# Side-chain changes in a minibinder for ribosomal protein L19

The target is 50S ribosomal protein L19 from the Patescibacteria group.

Target sequence: MANQVDVAGKKISIGDIVTINQKITEKDHEREQTFEGRVIAIKGSENSRTFTVRKVGAMNIGVERIFPANLPTITKIEVKKSIPVRRAKLYYLRKQI

Starting binder sequence: MSKEERIKETIRLYRMVQAMRASLVRIAVANPKADNKGTYKAIFIAMSIMDKLEKILEELEKQ

Co-folded model of the target and the binder:
């Protein structure tokens, strides 16, 4: 199981609080979207690597987004906080939030 | 439909779209050599629906 993944030239670890900027191309315009949350999972092999980021949304719903590590629309990813966590602790964090 | 029922249905729809998007991502990464342009377009559309449902929930929360 991978603990770290390279995304948009940055090394991202399970437990990190990250801000992900994506460039979204719609039919007639482009927009940029930001998603901030905690990395709760890194899965797959080198060519199929994904990472999952979780935040809490309106009505206290859990919002999880899985991203391919090499998703070309990711323009920027920043680590706001790095929290070293073990695998069992990550499942606990997912459940909590 | 009452406000509470609308909230519950919106959350239900959100969770369904969230699961659909996750499955589409897994399909795309499992086949990296395939032409995934259509799959990535579907992933984007699902994300857009999730964003709109979140905004609906935010507005309902303010009422």

All structures and outcomes here are computed, not measured, and reflect how a prediction rates each variant's interface.

## Design 1: alanine in place of Ser48

Alanine in place of Ser48, on the binder's second helix, leaves the calculation essentially unmoved. Serine hydrogen-bonds to target Arg31, while alanine has no hydroxyl and keeps no lasting contact. That bond appears dispensable, and the starting design is retained.

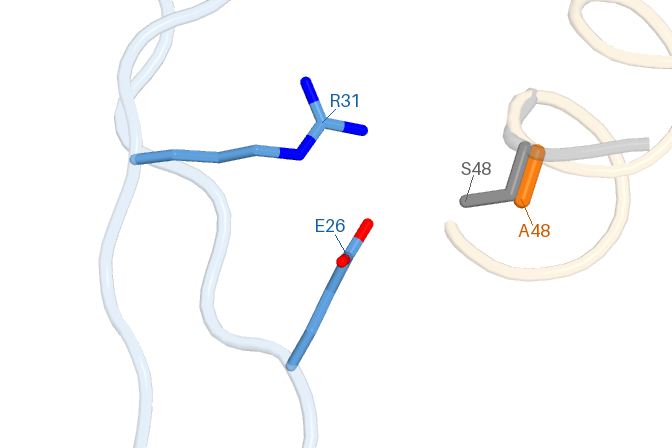
Binder Ser48 (gray) and its alanine replacement (orange), with target Glu26 and Arg31 (blue). Only one of the repeated predictions is pictured each time, with dashes for its possible hydrogen bonds; the text goes by what most predictions agree on, which may be fewer bonds.

## Design 2: tryptophan in place of Val25, methionine in place of Tyr40

Tryptophan in place of Val25 on the binder's first helix, with methionine in place of Tyr40 on the second, is strongly disfavored by the calculation. Valine rests on target Ile66 and Pro68, and tyrosine on target Pro68 and Leu71. The variant cannot be placed reliably, so its contacts are unknown. Tryptophan may be too bulky for this hydrophobic patch, but either change could be responsible. Neither is kept.

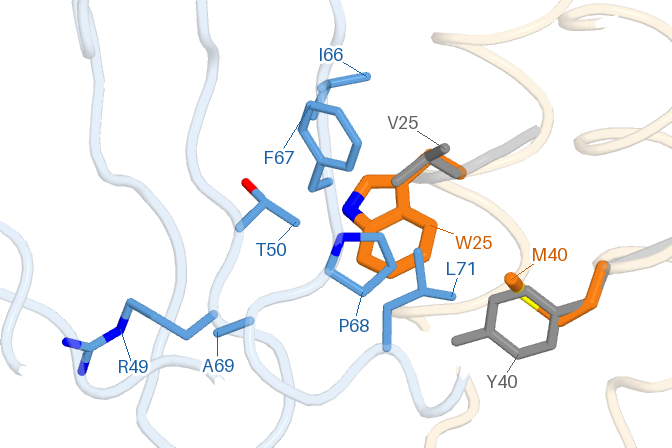
Tryptophan and methionine at binder positions 25 and 40, overlaid on the earlier pose near target Ile66, Pro68 and Leu71.

## Design 3: glutamate in place of Gln18

The calculation strongly favors glutamate in place of Gln18 on the binder's first helix, making this the best design so far. Both side chains hydrogen-bond to the backbone of target Glu64, in a strand, and the charged carboxylate may be the better acceptor.

Elsewhere, binder Arg15 gains a hydrogen bond to the target's Gly62 backbone, and binder Tyr40 and Phe44 reach target Pro72 and Gln22, respectively. Binder Met47 leaves target Ile24, and binder Asp51 loses its bond to target Gln33.

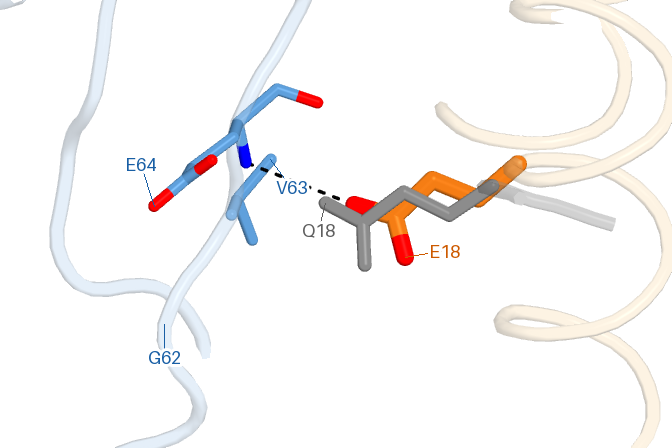
Glutamate in place of binder Gln18, beside target Gly62, Val63 and Glu64.

## Design 4: tyrosine in place of Arg15, histidine in place of Glu58

A binder with tyrosine in place of Arg15 and histidine in place of Glu58 is strongly disfavored and set aside. Tyrosine, on the first helix, preserves the bond to the target's Gly62 backbone. Position 58, on the second, only grazes target Ala58 either way. The cost may be indirect, since binder Glu18 and Glu54 lose their bonds to the target backbone at Glu64 and Ala58.

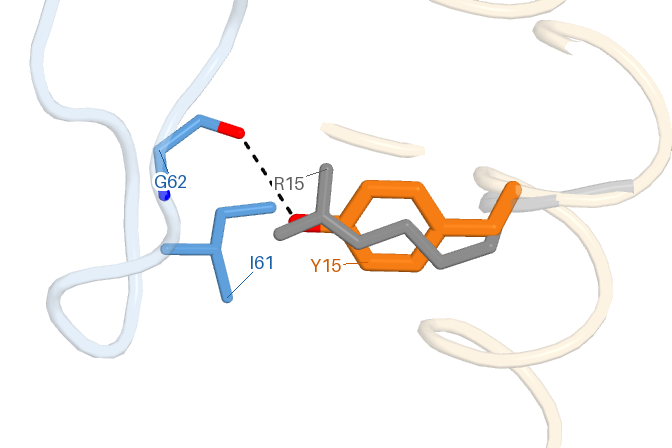
Tyrosine in place of binder Arg15, near target Ile61 and Gly62.

## Design 5: valine in place of Ile7

Valine in place of Ile7, early in the binder's first helix, is neither favored nor disfavored. Both branched hydrophobic residues lie against target Met59, suggesting that isoleucine's extra carbon adds little. Isoleucine stays.

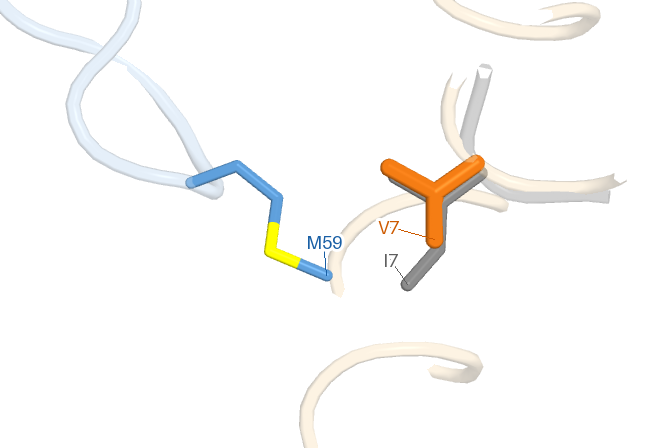
Valine in place of binder Ile7, with target Met59.

## Design 6: methionine in place of Tyr14, leucine in place of Glu61

The calculation strongly disfavors methionine in place of binder Tyr14 together with leucine in place of Glu61. The first-helix tyrosine covers target Ile61 and Val63, whereas methionine finds no stable partner. Leucine, near the end of the second helix, still touches target Met59 but cannot reproduce glutamate's hydrogen bond to its backbone. Binder Ile7 also loses Met59. The two effects cannot be separated, and both changes are dropped.

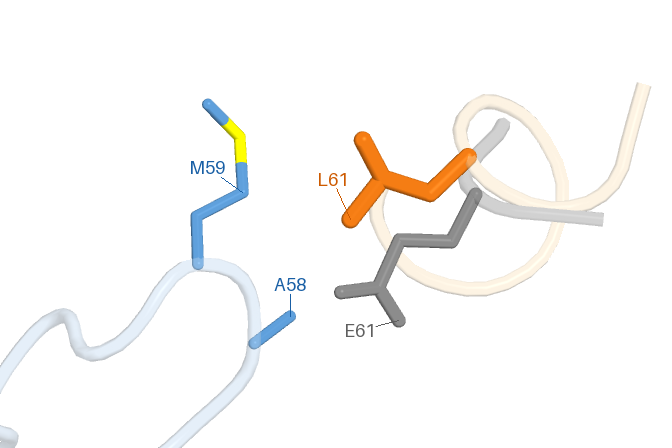
Leucine in place of binder Glu61, beside target Ala58 and Met59.

## Design 7: histidine in place of Arg15, isoleucine in place of Val29

Histidine in place of Arg15 and isoleucine in place of Val29, both on the binder's first helix, are strongly disfavored as a pair. Histidine loses arginine's bond to the target's Gly62 backbone, while isoleucine keeps valine's contacts with target Ser48, Thr50 and Pro68. Histidine's shorter reach or isoleucine's added bulk could be the cause. Neither carries forward.

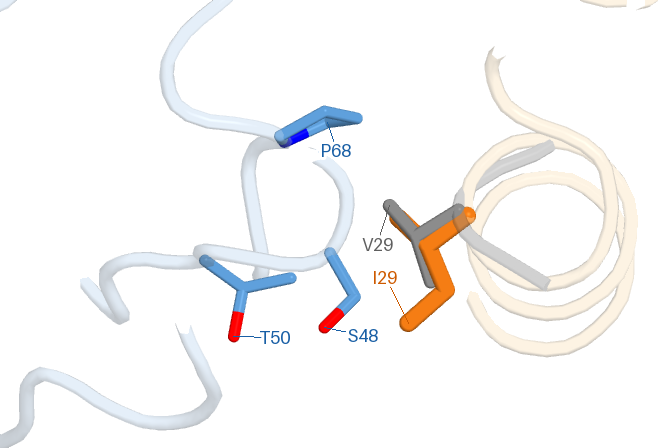
Isoleucine in place of binder Val29, with target Ser48, Thr50 and Pro68.

## Design 8: serine in place of Ile7, histidine in place of Phe44

With serine in place of Ile7 and histidine in place of Phe44, the binder is disfavored, and the best design so far stands. Serine still meets target Met59. Phenylalanine, on the second helix, spans target strand residues Gln22 to Ile24 and Arg31 to Gln33. Histidine keeps only Ile24 of these and adds a hydrogen bond to target Thr73. The smaller, polar ring plausibly covers this surface less well, though it is not tested alone.

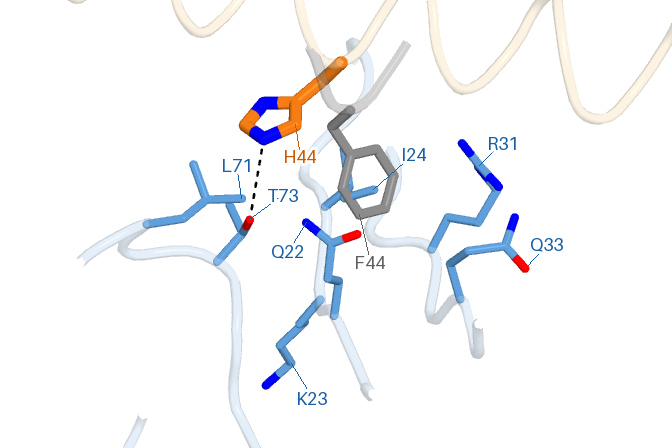
Histidine in place of binder Phe44, among target Gln22, Ile24, Arg31, Gln33 and Thr73.

## Design 9: tryptophan in place of Tyr14

Tryptophan in place of binder Tyr14 is strongly disfavored by the calculation and is not kept. The new ring holds target Val63 but loses Ile61, and binder Arg15 and Glu18 lose their bonds to the target backbone. The larger side chain may nudge the first helix out of alignment with this strand.

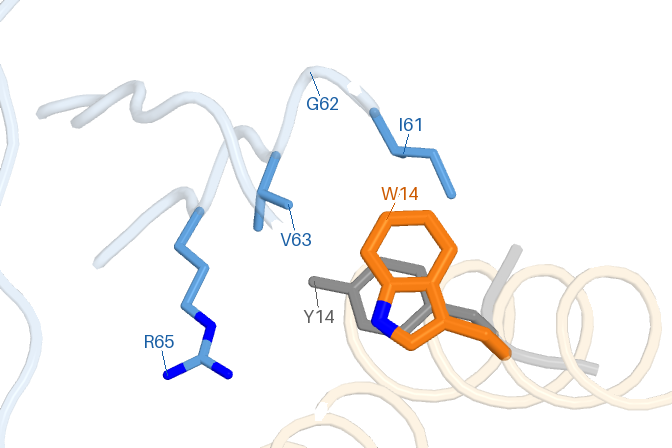
Tryptophan in place of binder Tyr14, near target Ile61, Gly62, Val63 and Arg65.

## Design 10: arginine in place of Glu54, methionine in place of Leu60

The calculation strongly disfavors arginine in place of Glu54 with methionine in place of Leu60, both on the binder's second helix. Glutamate forms a salt bridge with target Lys55 and bonds to the target's Ala58 backbone, while leucine only brushes target Met59. No dependable arrangement emerges for the variant. Reversing the charge beside Lys55 is a likely but unproven cause, and both changes are discarded.

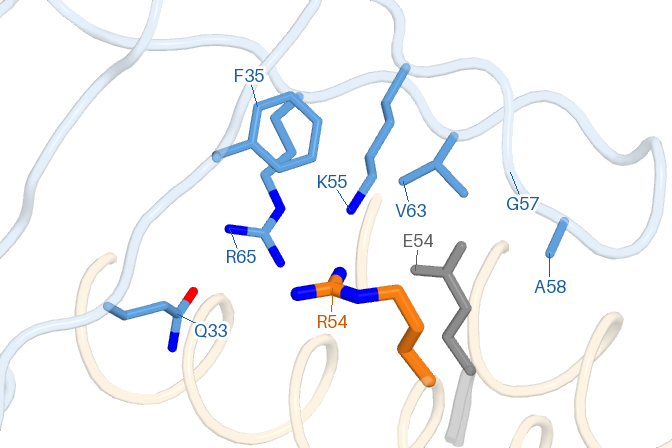
Arginine in place of binder Glu54, with target residues including Lys55, Ala58 and Arg65.

## Design 11: tyrosine in place of Ile45, glycine in place of Met50

Tyrosine in place of Ile45 plus glycine in place of Met50, on the binder's second helix, is favored and becomes the best design so far. Isoleucine has no persistent contact, but tyrosine reaches target Ile24 and hydrogen-bonds to target Glu26. Glycine gives up most of methionine's contact with target Arg65, which now forms a salt bridge with binder Glu18. Binder Arg15 and Glu18 lose their bonds to the target backbone. The gain could come from the tyrosine, the room around Arg65, or both.

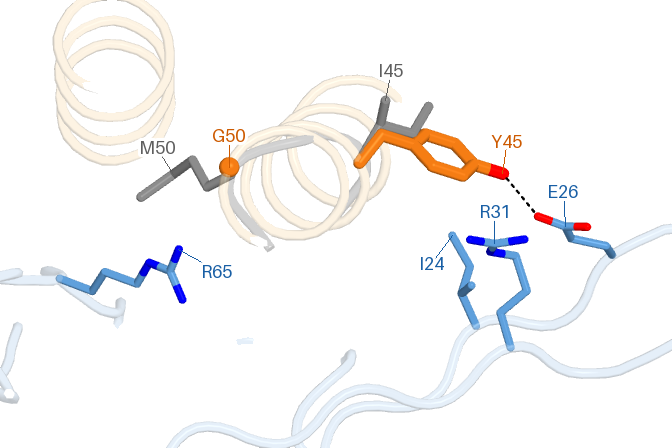
Tyrosine and glycine at binder positions 45 and 50, with target Ile24, Glu26, Arg31 and Arg65.

## Design 12: alanine in place of Val25

Alanine in place of binder Val25 is strongly disfavored, so valine remains. Valine touches target Ile66 and Pro68, but alanine reaches only the proline. Binder Ile11 also loses target Ile61, and binder Glu18 trades its salt bridge for its earlier backbone bond. Position 25 seems to need enough hydrophobic bulk to seat the first helix.

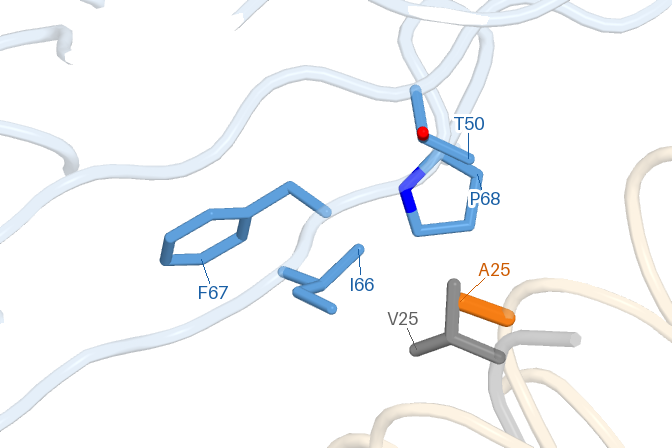
Alanine in place of binder Val25, facing target Thr50, Ile66, Phe67 and Pro68.

## Design 13: serine in place of Glu58, aspartate in place of Glu61

The calculation is indifferent to serine in place of binder Glu58 combined with aspartate in place of Glu61. Position 58 still skims target Ala58, and aspartate lies against target Met59 as glutamate does. This end of the second helix apparently tolerates shorter polar residues, but the glutamates are retained.

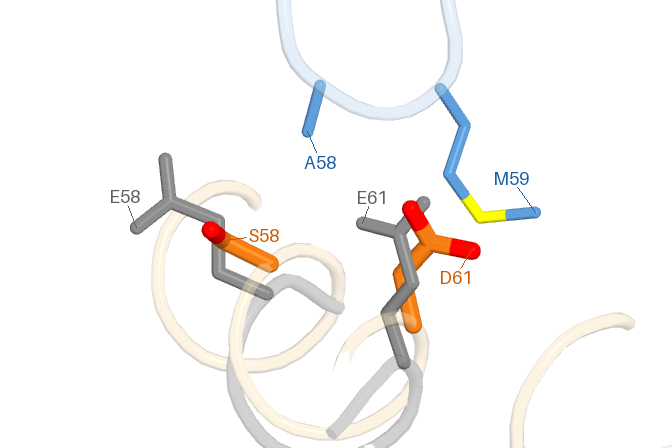
Serine and aspartate at binder positions 58 and 61, beside target Ala58 and Met59.

## Design 14: isoleucine in place of Met47, arginine in place of Glu58

Isoleucine in place of Met47 and arginine in place of Glu58, on the binder's second helix, are together strongly disfavored and not adopted. Methionine lies against target Gln33, Phe35 and Arg65, whereas isoleucine meets target Ile24 instead. Arginine settles against target Ala58. A branched side chain may fit poorly at position 47, or the added positive charge may be unwelcome.

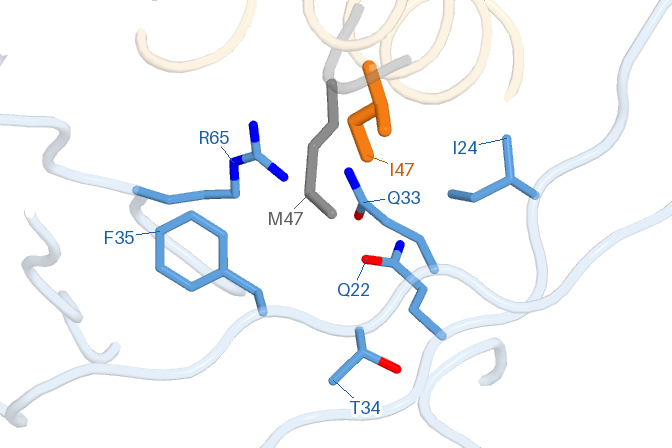
Isoleucine in place of binder Met47, near target Ile24, Gln33, Phe35 and Arg65.

## Design 15: leucine in place of Tyr14, glycine in place of Met47

Leucine in place of binder Tyr14 with glycine in place of Met47 is favored by the calculation, and both join the best design so far. Leucine loses target Val63 and scarcely reaches Ile61. Glycine sheds methionine's packing, but its backbone hydrogen-bonds to target Arg65, and binder Glu18 now rests on target Val63. Smaller side chains may let the helices sit closer, although neither change can be credited alone.

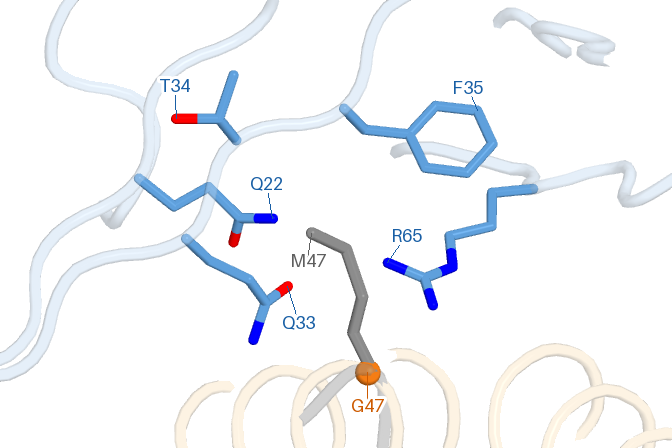
Glycine in place of binder Met47, near target Gln33, Phe35 and Arg65.

## Design 16: phenylalanine in place of Arg15 and Arg21

Phenylalanine in place of both Arg15 and Arg21, on the binder's first helix, is neutral in the calculation. In the best design so far, these arginines bond to the target backbone at Gly62 and Ile66. The ring at 15 instead meets target Ile61, and the ring at 21 meets target Arg65 and Phe67. New packing and relief of repulsion between binder Arg21 and target Arg65 may offset the lost bonds, which include binder Glu54's salt bridge. The arginines stay.

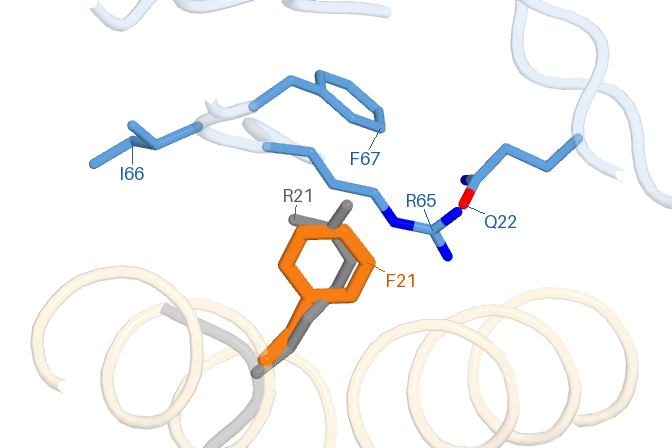
Phenylalanine in place of binder Arg21, with target Gln22, Arg65, Ile66 and Phe67.

## The resulting binder

Design 15 is the best overall and is strongly favored over the start. It carries Leu14, Glu18, Tyr45, Gly47 and Gly50.

Final binder sequence: MSKEERIKETIRLLRMVEAMRASLVRIAVANPKADNKGTYKAIFYAGSIGDKLEKILEELEKQ

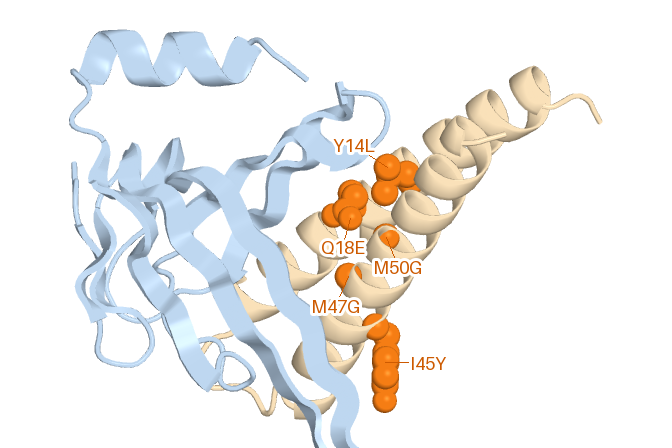
The final complex, with the target pale blue, the binder pale orange and side chains that differ from the start as orange spheres.

## What this target wants from a binder

On the binder's first helix, the predictions most clearly favor glutamate at 18, beside target Val63 to Arg65, and a medium-sized hydrophobic residue such as valine at 25, against target Ile66 and Pro68. Binder Ile7, Ile11 and Val29 extend the packing on either side.

On the second helix, the favored designs place aromatic Tyr40, Phe44 and Tyr45 over target Leu71, Pro72 and the strands around Ile24. The binder's acidic Asp51 and Glu54 pair with target Arg65 and Lys55. Glycine is favored at binder positions 47 and 50, near target Arg65, though each is tested only alongside another change.

The predictions argue against tryptophan at binder position 14 and alanine at 25. Paired changes also cast doubt on tryptophan at 25, histidine at 44, isoleucine at 47 and arginine at 54. Modest trimming at binder positions 7, 48, 58 and 61 makes little difference to predicted binding.